The starting design is a three-helix minibinder of 93 residues, modelled against a DUF4806 domain-containing protein from Macrosiphini aphids.

Target sequence: MTFNQKELSIIKLDVIKNQELLTEVIDRSRLQVIENSFDRSKIDMPLLNMDQFNAIEENDEQKQLLAHTIRRLRKSFDAKRTTYQIMKMVIDNRLAEGLNMGGKRGGKRAFGRLAICTLIIDAVKDFFPNESILVIKTYMSDWLKQAPKRK

Starting design: PSLKNIPTILKLLKQIANFIKDLEKNLKNGKEPTEEDDDEIDFYDDYFDIIDEVEFDDDDPLDRATKKAIRKVRKKFEKVKKKYEKAKKKQSQ

The binder's first helix rests against target L134, V135 and T138. Its second runs along that same target helix, from L134 to K145, and meets the loop around N100 to R105. Its third reaches target R105.

All structures and outcomes here are computed, with effects judged by comparing predicted interfaces and nothing measured. Each variant is built from, and compared with, the best design so far, called the reference.

What happens with E40L, D42K, Y47I and I51V together? Binder E40 and D42 form salt bridges with target K145 and R105, Y47 hydrogen-bonds to target D142, and I51 grazes target L134. Predicted binding is reduced, and the model cannot place the variant reliably. Losing these polar partners while putting lysine beside an arginine may be responsible.

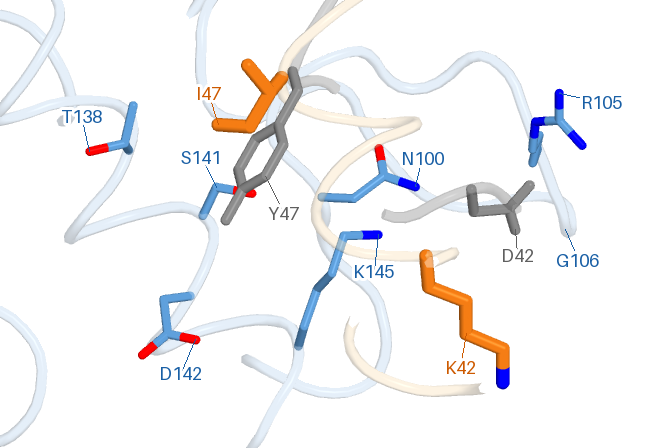
Y47I and D42K near target R105 and D142, with old side chains gray, new ones orange and target residues blue. The close-ups each come from a single predicted structure, whose polar contacts are dashed; the text follows the consensus of the predictions, so the two can differ.

How does D42E fare alone? The aspartate lies against target R105 and pairs with its charge. The variant comes out ahead in the prediction and becomes the reference. E42 still touches R105, but now bridges to target K108 and hydrogen-bonds to target N100, probably thanks to its extra reach.

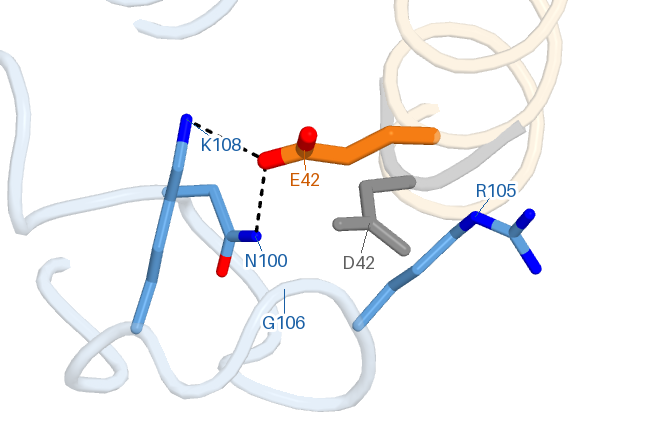
D42E beside target N100, R105 and K108.

What about N5T with E85K? Binder N5 touches target L134, and E85 forms a salt bridge with target R105. The pair is predicted to weaken binding, and no dependable pose emerges. Repulsion between the new lysine and R105 is plausible, though the threonine may contribute.

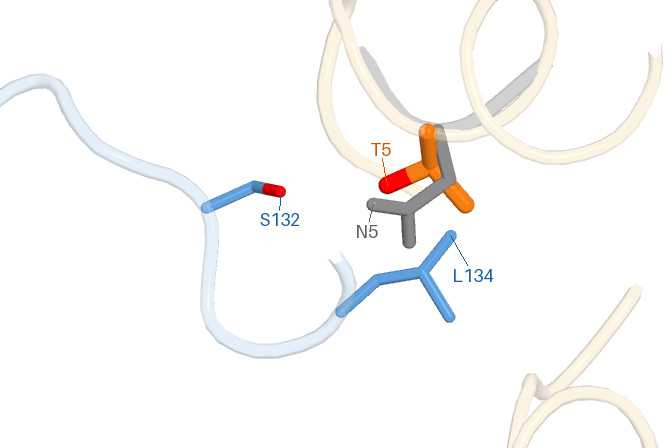
N5T near target S132 and L134, with the variant laid onto the earlier design's pose.

What does N5D do? Here the asparagine against target L134 becomes an acid of similar size. Predicted binding is improved, so D5 is kept. It retains the L134 contact and adds a hydrogen bond to target S132, likely because a carboxylate is a good acceptor.

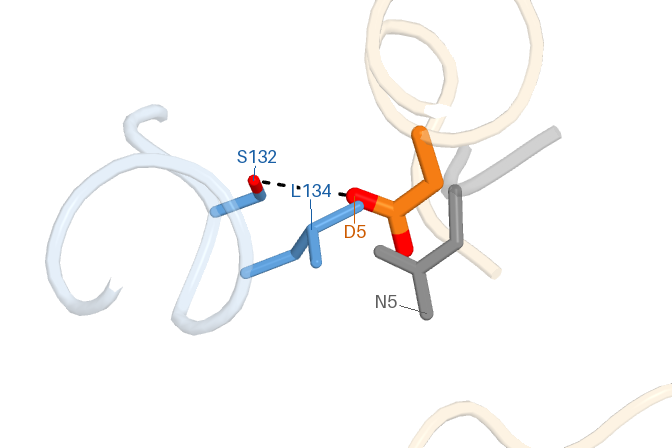
N5D beside target S132 and L134.

How do D45S, D49E, K81E and K83R act together? Binder D45 brushes target R105, while D49 touches target G102 and bridges to K104. Neither lysine has a lasting target contact. The set is expected to help, and all four mutations carry forward.

E81 gains a salt bridge with R105, while binder D38 loses its own and binder K88 no longer sits near that like charge. E49 touches G102 and K104 without the bridge, S45 still brushes R105, and R83 stays clear. Better charge matching around R105 may explain the gain, but no mutation is isolated.

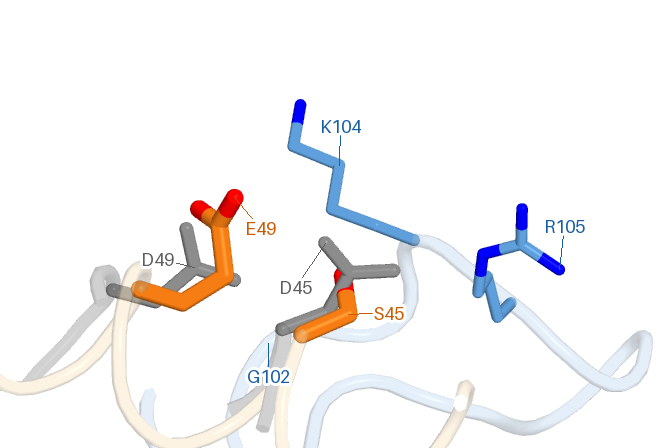
D49E and D45S near target G102, K104 and R105.

What if E40L, E42M and F43L are combined? Binder E40 now only skims target K145, E42 engages target N100, R105 and K108, and F43 rests on target D142 and K145. The prediction puts this variant behind. M42 keeps only a nonpolar contact with K108, L43 shifts from D142 to S141, and L40 remains peripheral. The lost polar bonds at 42 may outweigh gains elsewhere, including a bridge from binder D39 to target K149.

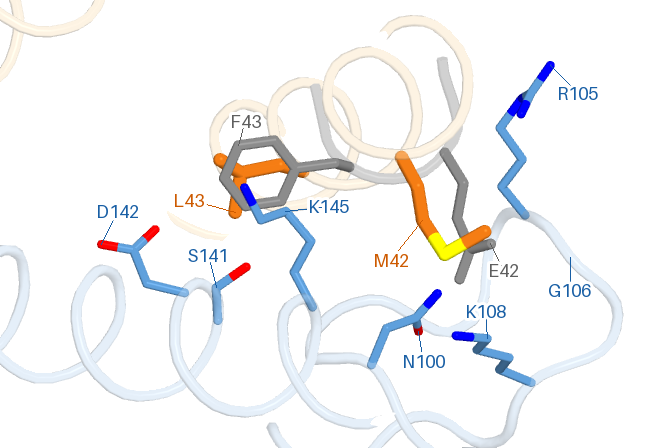
E42M and F43L near target N100, K108, S141, D142 and K145.

Where do L12F and E81L lead? Binder L12 touches target T138, and E81 pairs with target R105. Together they are expected to hurt binding. F12 still meets T138, but L81 scarcely reaches R105, and binder V54 leaves target L134. The missing salt bridge is a likely cost, although the larger ring could also matter.

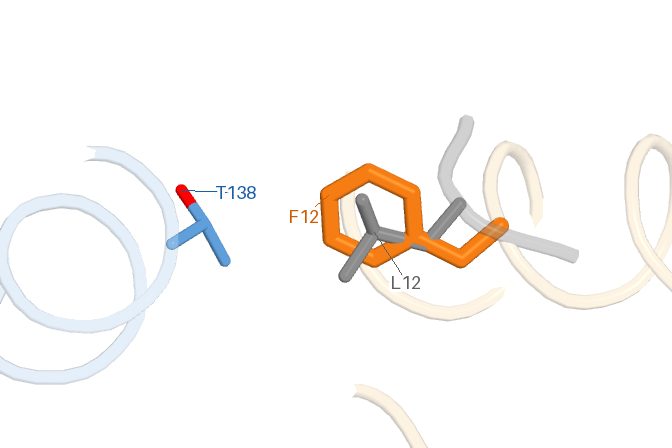
L12F beside target T138.

What follows from D5K, D46Q, E49F and E81Q? Binder D5 bonds to target S132, E49 lies along target G102 and K104, and E81 bridges to R105. D46 hydrogen-bonds to target S141 and the backbone of M101 and G102. Predicted binding is sharply reduced, with no trustworthy placement. Removing four acids probably suits this lysine- and arginine-rich surface poorly.

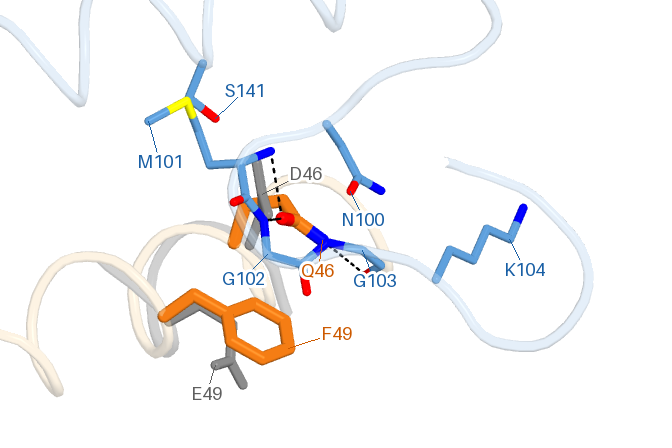
D46Q and E49F near target M101, G102, K104 and S141.

How does the set T8S, F43Y, S45Q and Y47H compare? Binder T8 touches target L134 and V135, F43 covers target D142 and K145, S45 grazes R105, and Y47 hydrogen-bonds to D142. The variant comes out far behind in the prediction. Y43 gains a bond to D142, but H47 loses steady contact, S8 makes only glancing contacts, and Q45 merely brushes target K104. Loosening at 8 and 47 may outweigh the new bond.

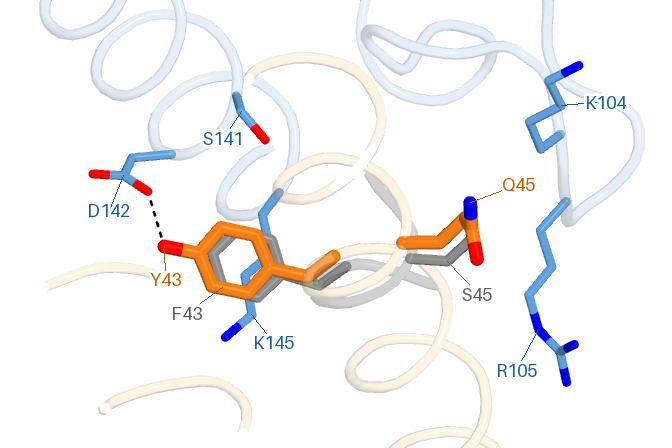
F43Y and S45Q near target K104, R105, D142 and K145.

What is the effect of S2Q? This binder loop serine only just reaches target S132. The mutation is predicted to weaken binding greatly. Q2 has no persistent target contact, and binder V54 loses target L134 while other contacts form, including a bridge from binder E49 to target K104. These shifts do not explain so large a drop.

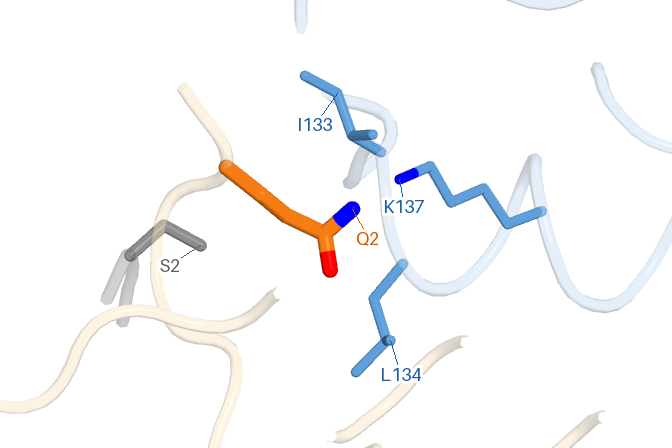
S2Q near target I133, L134 and K137, with the old binder laid onto the new pose.

What happens when E42D restores the original aspartate? The glutamate bonds to target N100, touches R105 and bridges to K108. Predicted binding is essentially unchanged, and the reference keeps E42. D42 gives up N100 and K108 but bridges to R105, which binder S45 now also contacts. Glutamate's earlier advantage thus seems to depend on the surrounding residues.

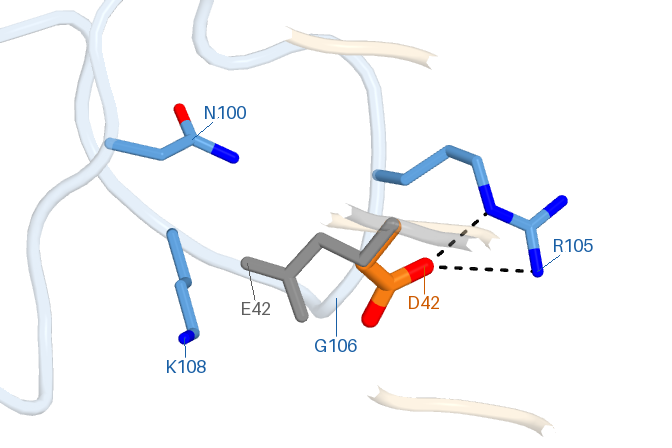
E42D beside target N100, R105 and K108.

How do I41L and E85D perform? Both binder residues meet target R105, I41 through nonpolar contact and E85 through a salt bridge. The pair is predicted to strengthen binding and joins the reference. Both interactions survive, while binder E42, S45 and Y47 settle against target N100, R105 and T138, respectively. A snugger fit is plausible, though neither mutation can be credited alone.

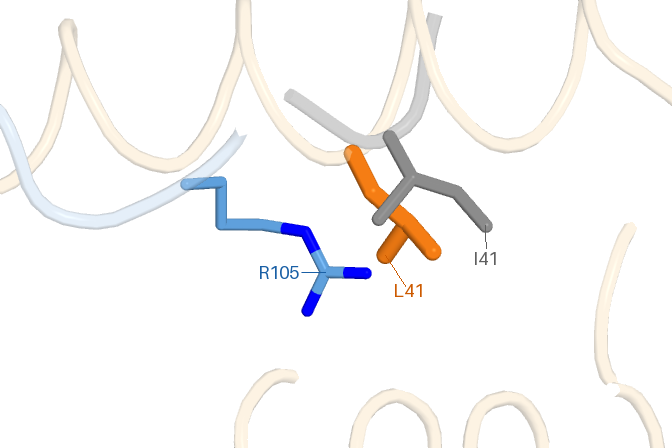
I41L beside target R105.

What about D5F, E42N, F43W and E49T? Binder D5 bonds to target S132, E42 engages N100, R105 and K108, F43 lies over D142 and K145, and E49 touches G102 and K104. This combination is expected to hurt substantially. W43 adds a bond to D142 and N42 keeps one to N100, but F5 cannot bond to S132, N42 loses K108, and T49 loses K104. Bridges from binder K4 and E40 to target E131 and K145 also disappear. Reduced polar pairing is the likely cause.

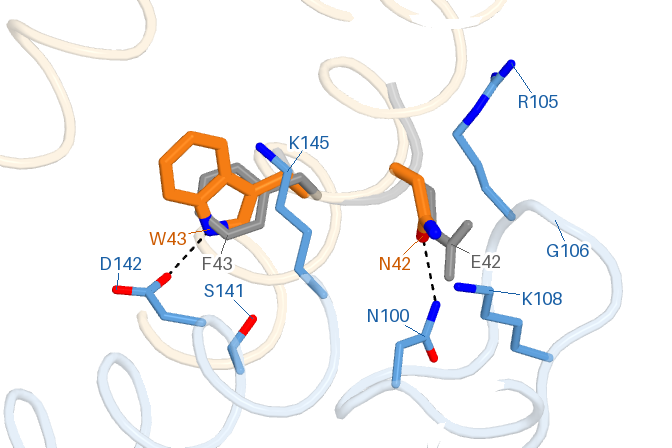
E42N and F43W near target N100, R105, K108, D142 and K145.

What do S2A, F48L and K72R bring? Binder S2 skims target S132, and the other two have no regular target contact. Predicted binding is improved, and all three are kept. None of the new residues steadily touches the target, and binder T8 and E40 lose contacts with target V135 and K145. The contacts leave this gain unexplained.

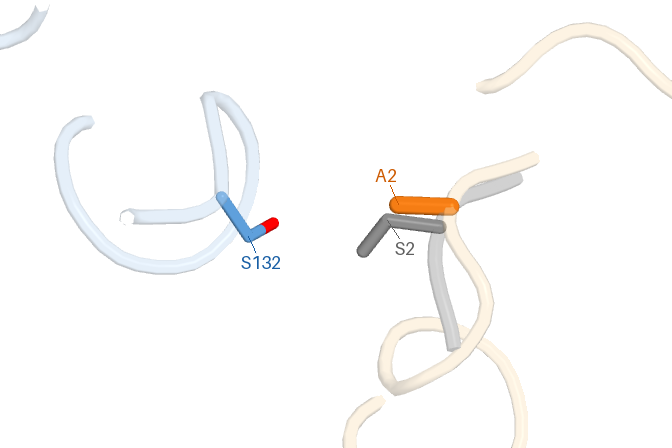
S2A near target S132.

What comes of D46M with I50L? Binder D46 bonds to target S141 and the M101–G102 backbone, while I50 nestles against target M101, K137 and T138. The prediction puts the variant well behind and leaves its position uncertain. Methionine cannot reproduce the aspartate's hydrogen bonds, a likely cost, though leucine's different shape may add to it.

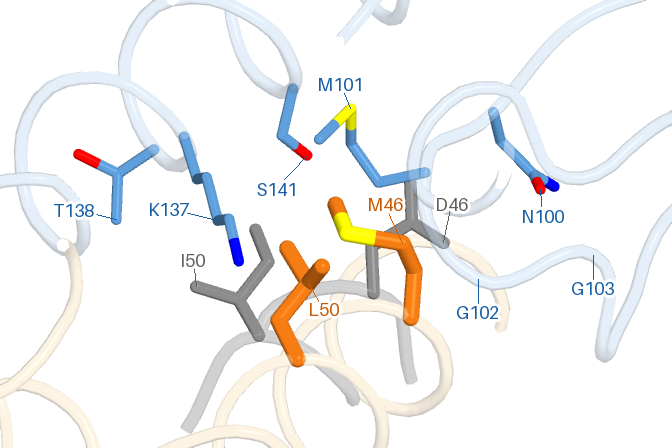
D46M and I50L near target M101, G102, K137, T138 and S141, with the variant laid onto the earlier design's pose.

The best design overall carries S2A, N5D, I41L, D42E, D45S, F48L, D49E, K72R, K81E, K83R and E85D. It comes out far ahead of the start in the prediction, with a confidently modelled interface.

Final design: PALKDIPTILKLLKQIANFIKDLEKNLKNGKEPTEEDDDELEFYSDYLEIIDEVEFDDDDPLDRATKKAIRRVRKKFEKVEKRYDKAKKKQSQ

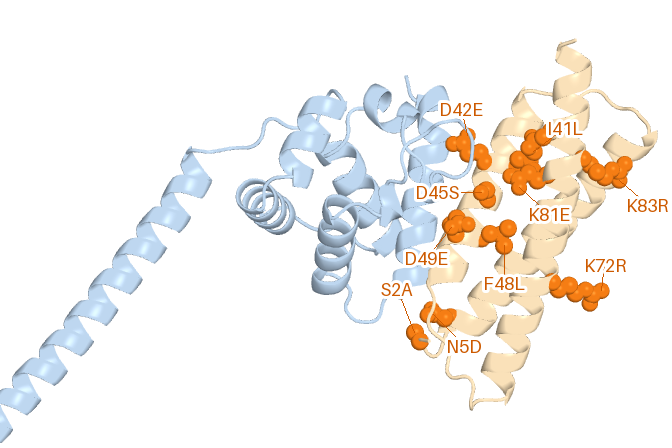
The final complex, with the target pale blue, the binder pale orange and side chains that differ from the start as orange spheres.

The predictions favor a binder that offers acids to this target's basic loop: aspartate or glutamate at 42 near R105 and K108, and acids at 81 and 85 for R105, with L41 alongside. They also favor aspartate at 5 for target S132, and retain D46 for the loop backbone and S141. Along the target helix, binder T8, I9 and V54 cover L134, I50 and E53 meet K137, and aromatic F43 and Y47 lie over the stretch from T138 to K145, although these roles are not tested singly.

The modelled results argue against replacing interface acids with neutral or positive residues, and against glutamine at position 2, where serine and alanine are accommodated. Most mutations are tried in groups, so the overall charge pattern is better supported than the need for any one acid.